Scientist: The target is the cellobiose-specific IIB component of a PTS system from the Terrabacteria group: MKLLLACAAGMSTSILVKKINDAALDEGIEIAVQAVPVTEALEIGNAWDVVLLGPQVAFKLKQFQETLNVPVAVIPSMDYARGDGEAVLEFAHEMYNDSK

The starting antibody Fv, numbered sequentially along each chain, is: VH: EVKLEESGGGLVQPGGSLKLSCAASGFTFSAYWMSWVRQTPDKRLELVAATLPDTDVTYYPDSVKGRFTISRDRAKNTLYLQMSSLKSEDTAMYYCTRDDDDIYVPFAYWGQGTLVTVSA VL: DIVMTQSQKFMSTSVGDRVTVTCKASQNIGNFVAWYQQKPGQSPKGLIYSASKRYSGVPDRFIGSGSGTDFTLTISNVQSGDLAEYFCQQDLILPLTFGAGTKLELK

Structure prediction before any mutation:
Amino acid sequence: MKLLLACAAGMSTSILVKKINDAALDEGIEIAVQAVPVTEALEIGNAWDVVLLGPQVAFKLKQFQETLNVPVAVIPSMDYARGDGEAVLEFAHEMYNDSK
Amino acid sequence: EVKLEESGGGLVQPGGSLKLSCAASGFTFSAYWMSWVRQTPDKRLELVAATLPDTDVTYYPDSVKGRFTISRDRAKNTLYLQMSSLKSEDTAMYYCTRDDDDIYVPFAYWGQGTLVTVSA
Amino acid sequence: DIVMTQSQKFMSTSVGDRVTVTCKASQNIGNFVAWYQQKPGQSPKGLIYSASKRYSGVPDRFIGSGSGTDFTLTISNVQSGDLAEYFCQQDLILPLTFGAGTKLELK
Repeated sequence: MKLLLACAAGMSTSILVKKINDAALDEGIEIAVQAVPVTEALEIGNAWDVVLLGPQVAFKLKQFQETLNVPVAVIPSMDYARGDGEAVLEFAHEMYNDSK
Repeated sequence: EVKLEESGGGLVQPGGSLKLSCAASGFTFSAYWMSWVRQTPDKRLELVAATLPDTDVTYYPDSVKGRFTISRDRAKNTLYLQMSSLKSEDTAMYYCTRDDDDIYVPFAYWGQGTLVTVSA
Repeated sequence: DIVMTQSQKFMSTSVGDRVTVTCKASQNIGNFVAWYQQKPGQSPKGLIYSASKRYSGVPDRFIGSGSGTDFTLTISNVQSGDLAEYFCQQDLILPLTFGAGTKLELK
């Protein structure tokens, strides 16, 4: 599964990316995870399996869903704030499986 | 034609509560980003609540988080702002807003506003 | 939060003039800037989005430009109906934030 995170400029999401990768390793799931600024995510999102928006860019959800051909949703704000890599991985994996 | 009409403003004491309403017409109510933007007496504009279309996702800035609650009543096509623990700095004109889904701008349509005054 | 700074609170002009309103962002926001017009006793009205694109019905004499941190709204051939307050706003990230406004006044 290829997971793209769209985040606010200047926000650090590297910790969340690491925690998602750690959770995937623990569960034996192959994943590619990258976090990019929201502007780049809109341009490249169709090359990914699932796109997740950080809560600070949540207002762009409709634009992403109408522009991209892959599942798009907003990361639950509590999971984002806690850096809960397991919760975010599960959320993304459910979206991926439901899209098939 | 998109129409947004705010109501429920008035004079309230510090610590009090007030519920604002925005009657909406001319569009499918649940399909749009909707928000409350306030303008303080010094003319500064501030987003104070927003709700995403077709989800329960909401947004509040730190200045009002825990005190303000945005909600929709789809049966009445009405957006609400429940305000509690009101402070003098909450004195403002409160505007209901809707996005534009063709050009993707968040504050495309504005009501006429309703005045909230918080004074002892 | 991204701070949007409009350094001039007031600008004096005459009908027929060209005037430029400036706005500076506290960080790089690309082209994610909107401009609003507010006439006395009215709600704000959208003029410009994406730094340079006009809302439907906005005359060509309203010209938005800039990218990154420095943005301008230029009004050519100022008309009496353009005497209003102008606000910039960033729509890159929440909270969506506004400049403090620039009031355009007749000389």

Colleague: All the structures and outcomes here are computed predictions about the interface, not measurements.

Scientist: What happens with heavy Y104→N and light L94→I?

Colleague: The mutant ranks worse than the starting design. Originally, heavy Y104 in CDR-H3 rests against target Q63 and hydrogen-bonds to target E66. Light L94 in CDR-L3 lies against target Q56 and F59, and its backbone hydrogen-bonds to that glutamine. The mutant cannot be placed reliably, so shorter reach from asparagine and an awkward fit from beta-branched isoleucine are only possibilities.

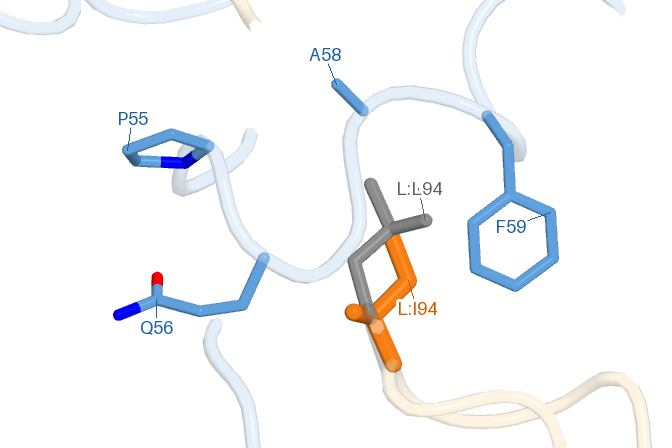
Light L94→I is shown near target Q56 and F59, with the old side chain gray, the new one orange and target residues blue. The close-ups each come from a single predicted structure, whose polar contacts are dashed; the text goes by what most predictions agree on, which may be fewer bonds.

Scientist: How about heavy D101→W with heavy Y104→T?

Colleague: Computed binding goes down sharply. Heavy D101, also in CDR-H3, forms a salt bridge with target K62, which a bulky, neutral tryptophan cannot make. Threonine probably falls short of the tyrosine's partners too, but there is no dependable model of the new contacts.

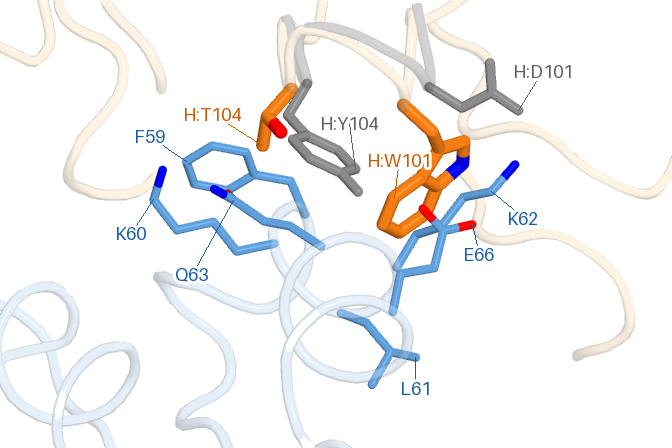
Heavy D101→W and Y104→T are overlaid on the earlier design's pose, near target K62, Q63 and E66.

Scientist: What does light I93→F do alone?

Colleague: It is predicted to be deleterious in the starting design. The CDR-L3 isoleucine sits against A8 in a target loop. A rigid ring may be harder to accommodate in this setting, although the mutant's placement is too uncertain to tell.

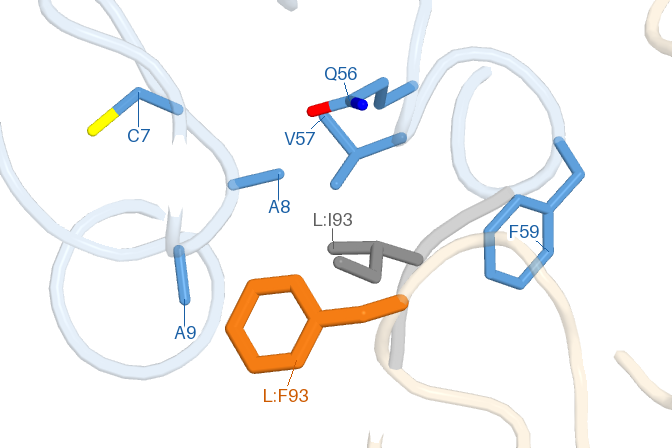
Light I93→F appears beside target A8, Q56 and V57.

Scientist: And heavy Y104→A together with light L92→K?

Colleague: That pair ranks far worse, with no trustworthy bound arrangement. Alanine lacks the ring and hydroxyl that meet target Q63 and E66. Light L92 only grazes target V38, V57, F59 and K60, but lysine would bring a positive charge near hydrophobic groups and another lysine. Either mutation could be responsible.

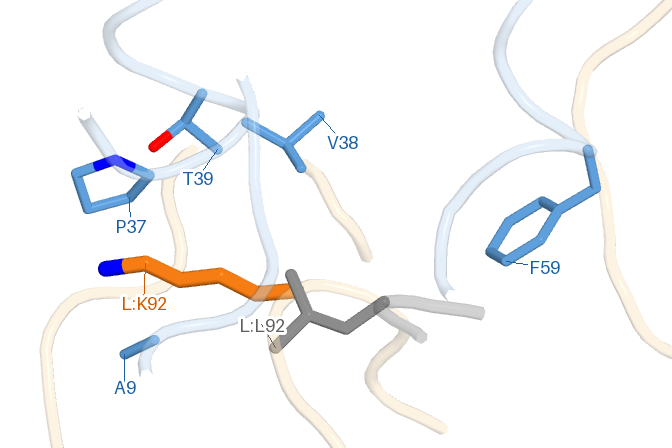
Light L92→K is shown with target V38, T39 and F59.

Scientist: What about heavy Y104→F and light L96→I?

Colleague: Together they are predicted to be neutral, so the starting design remains the running best. Phenylalanine gives up the hydrogen bond to target E66 but lies along target K62, Q63 and E66. In CDR-L3, isoleucine touches target F59 as leucine does. This suggests that the ring at heavy 104 matters more than its hydroxyl.

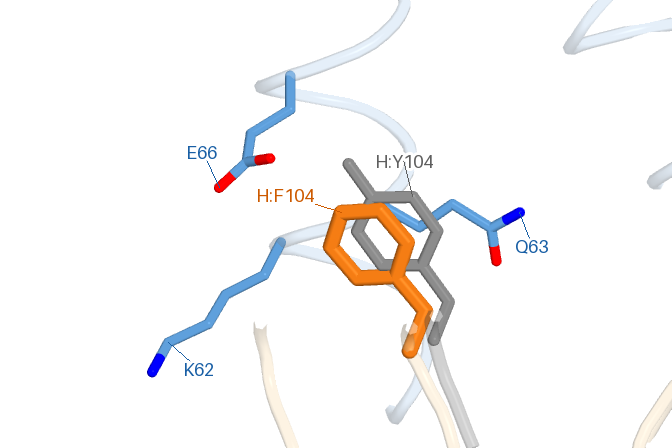
Heavy Y104→F appears alongside target K62, Q63 and E66.

Scientist: How does heavy V57→K fare?

Colleague: It is computed to be unfavorable. This CDR-H2 valine has no consistent target contact in the starting design, and the lysine mutant has no reliable placement, so contacts do not explain the loss.

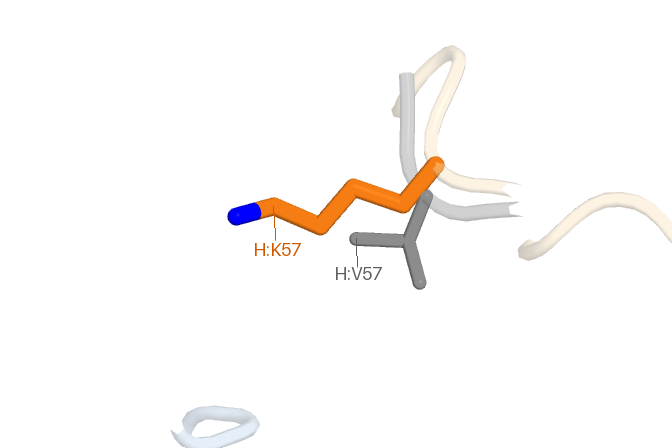
Heavy V57→K is overlaid on the earlier design's pose, with no target residue close enough to draw.

Scientist: Suppose heavy L52→F comes with light L94→K?

Colleague: Computed binding goes down. Heavy L52 in CDR-H2 nestles against target A58 and L61, while light L94 covers target Q56 and F59. Phenylalanine might crowd the first patch, and a charge might suit the second poorly. The modelled complex is too uncertain to support either idea directly.

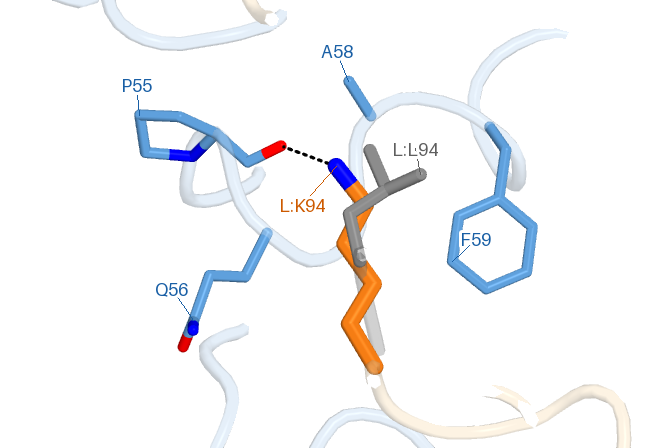
Light L94→K is shown near target P55, Q56 and F59.

Scientist: What comes of heavy Y104→S and light F32→W?

Colleague: The combination is predicted to be strongly deleterious. Light F32 in CDR-L1 leans on target T39 and K60, where tryptophan would need more room. Serine removes the ring that meets target Q63. The new contacts are unresolved, but every mutant so far without an aromatic at heavy 104 ranks lower, always with a second mutation present.

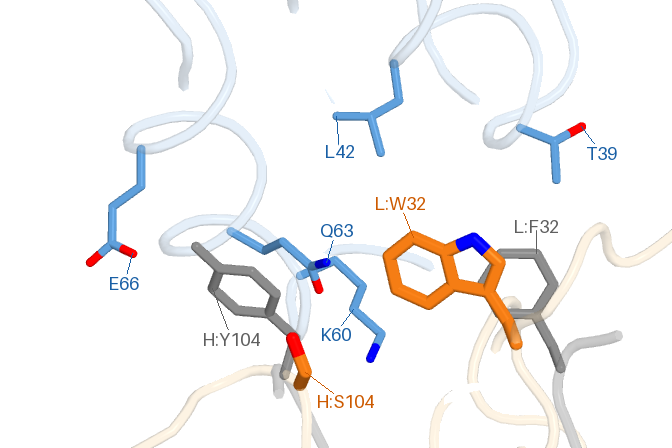
Light F32→W and heavy Y104→S appear with target T39, K60, Q63 and E66.

Scientist: And light F32→D by itself?

Colleague: It ranks better and becomes the running best. Where phenylalanine presses against target T39 and K60, aspartate only brushes them, so added packing is an unlikely cause. A negative charge near target K60 plausibly suits this spot better than a hydrophobic ring.

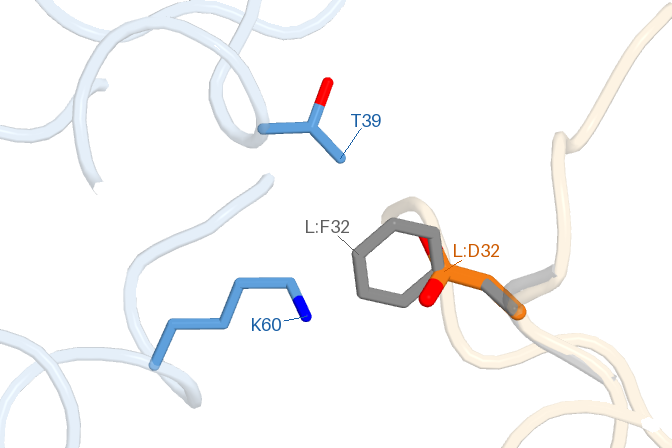
Light F32→D is shown beside target T39 and K60.

Scientist: On that background, what do heavy T58→E and light I93→F do?

Colleague: Computed binding goes up, and both join the running best. Light F93 keeps the contact with target A8 and also reaches target Q56. Heavy 58 in CDR-H2 has no regular target partner before or after. Since light I93→F alone is unfavorable in the starting design, its effect may depend on light D32 or heavy E58, or the glutamate may supply the gain.

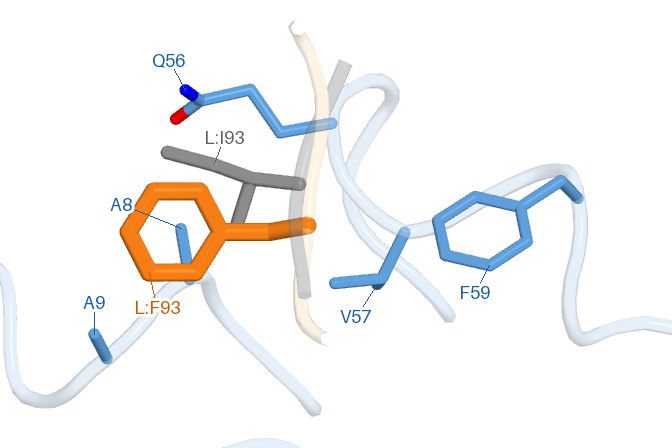
Light I93→F appears near target A8, Q56 and F59.

Scientist: How do heavy S30→D and light Y55→F compare?

Colleague: They are computed to be favorable, and both carry forward. Neither position, in CDR-H1 and CDR-L2 respectively, consistently touches the target with either side chain. Elsewhere, heavy T55 now meets target V74, heavy D56 hydrogen-bonds to the backbone of target S77, and heavy P106 rests on target F59. An indirect shift in the loops or the docking angle could explain this, but neither mutation can be singled out.

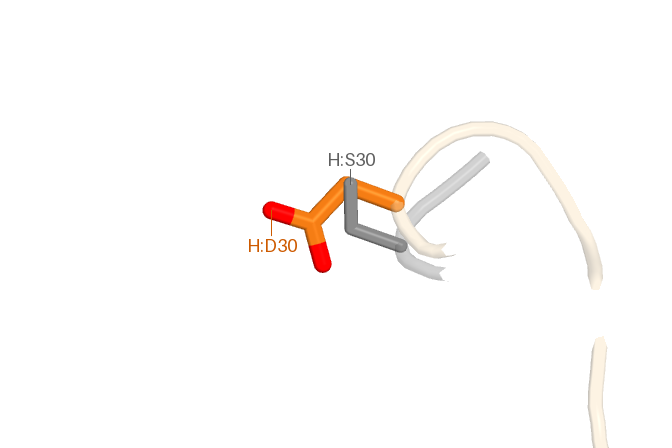
Heavy S30→D is shown with no target residue near enough to draw.

Scientist: What about heavy Y104→D with light L94→G?

Colleague: This mutant ranks far worse than the running best. Aspartate still touches target Q63 but loses the hydrogen bond to target E66, whose charge may repel it. Glycine keeps the backbone-to-backbone bond with target Q56 but loses the other hydrogen bond and the leucine's packing against target Q56 and F59.

The heavy chain's contacts also rearrange. Heavy L52 leaves target A58, heavy T55 leaves target V74, and heavy D56 loses its bond to the target S77 backbone. New contacts from heavy W33 to target A58 and heavy V57 to target V74 apparently do not compensate.

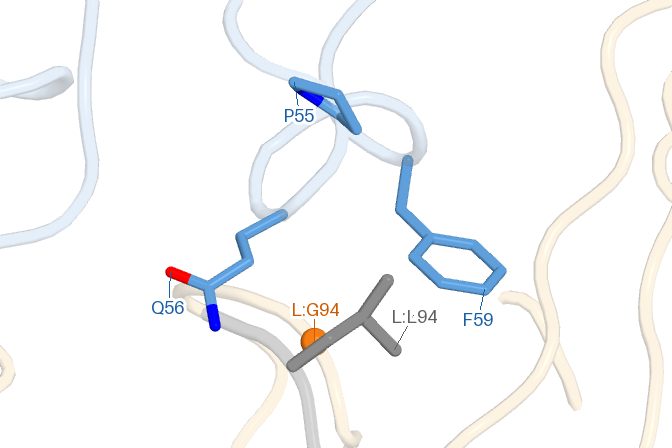
Light L94→G appears beside target P55, Q56 and F59.

Scientist: And heavy D56→Y plus light L96→Y?

Colleague: Computed binding falls steeply. Heavy D56 in CDR-H2 fits against target P76 and S77 and hydrogen-bonds to the serine's backbone and side chain, whereas tyrosine finds no lasting contact. Light Y96 still meets target F59, but light L94 no longer does, perhaps displaced by the larger ring. Heavy T55 and V57 also lose target V74 and A58, respectively. Both mutations may contribute.

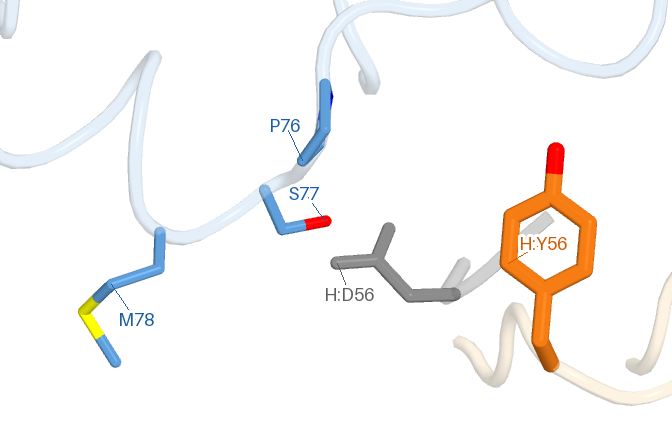
Heavy D56→Y is shown with target P76, S77 and M78.

Scientist: What is the effect of heavy I103→T and heavy F107→L?

Colleague: The pair is predicted to be beneficial and enters the running best. Neither CDR-H3 position holds a target contact before or after. Nearby, heavy Y104 gains packing against target K62 while heavy D101 loses it. The smaller side chains may let the loop settle differently, though the contacts offer no firm explanation.

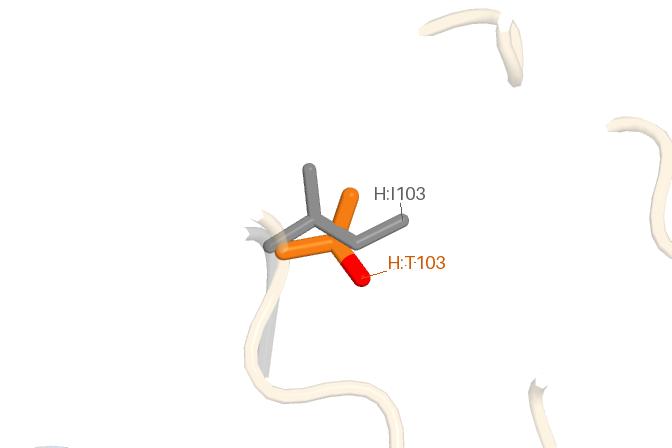
Heavy I103→T appears with no target residue within drawing distance.

Scientist: How about light F93→I with light L94→S?

Colleague: That is computed to be strongly unfavorable, so the running best stands. Isoleucine keeps target A8 but trades target Q56 for V57. Serine preserves the hydrogen bonds to target Q56 and adds one to its backbone, yet loses contact with target F59. The extra polar bond seems unable to replace the packing of the two larger side chains.

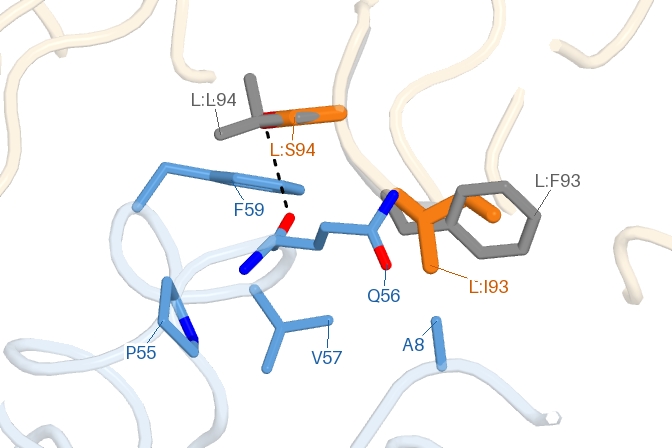
Light F93→I and L94→S are shown near target A8, Q56, V57 and F59.

Scientist: Which design is best overall?

Colleague: It carries heavy S30→D, T58→E, I103→T and F107→L with light F32→D, Y55→F and I93→F. It ranks far better than the start, and its interface is predicted with confidence. Its sequence is: VH: EVKLEESGGGLVQPGGSLKLSCAASGFTFDAYWMSWVRQTPDKRLELVAATLPDTDVEYYPDSVKGRFTISRDRAKNTLYLQMSSLKSEDTAMYYCTRDDDDTYVPLAYWGQGTLVTVSA VL: DIVMTQSQKFMSTSVGDRVTVTCKASQNIGNDVAWYQQKPGQSPKGLIYSASKRFSGVPDRFIGSGSGTDFTLTISNVQSGDLAEYFCQQDLFLPLTFGAGTKLELK

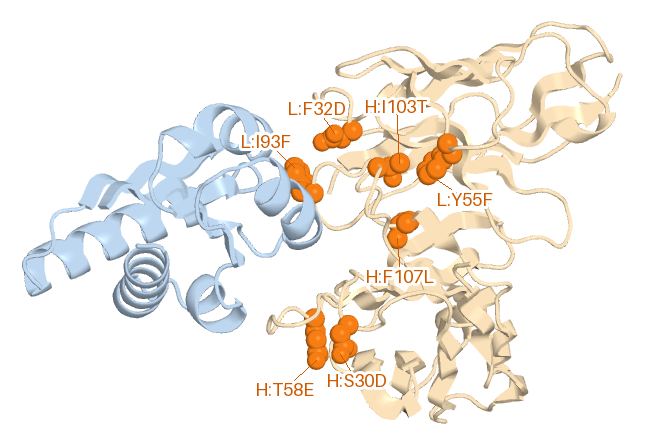
The whole final complex shows the target pale blue, the binder pale orange and the side chains that differ from the start as orange spheres.

Scientist: So what does this target want from a binder?

Colleague: The predictions favor hydrophobic cover over the target's helical A58, F59 and L61, supplied by heavy W33, L52, V57 and P106 and light L94 and L96. Light L94 also holds target Q56 through backbone hydrogen bonds, and light F93 spans target A8 and Q56, though its benefit appears to depend on context.

Around that core, they favor acidic side chains. In the final model, light D32 forms a salt bridge with target K60, heavy D99 and D101 pair with target K62, and heavy D56 hydrogen-bonds to target S77. Heavy 104 appears to need an aromatic ring along target K62, Q63 and E66.

They disfavor lysine at heavy 57 and, on the evidence of paired mutations only, small residues at heavy 104, replacements for light L94, lysine at light 92, and bulky aromatics at heavy 52, 56 or 101. They also leave room for gains at loop positions that do not touch the target, with the hydrophobic core and its acidic rim kept in place.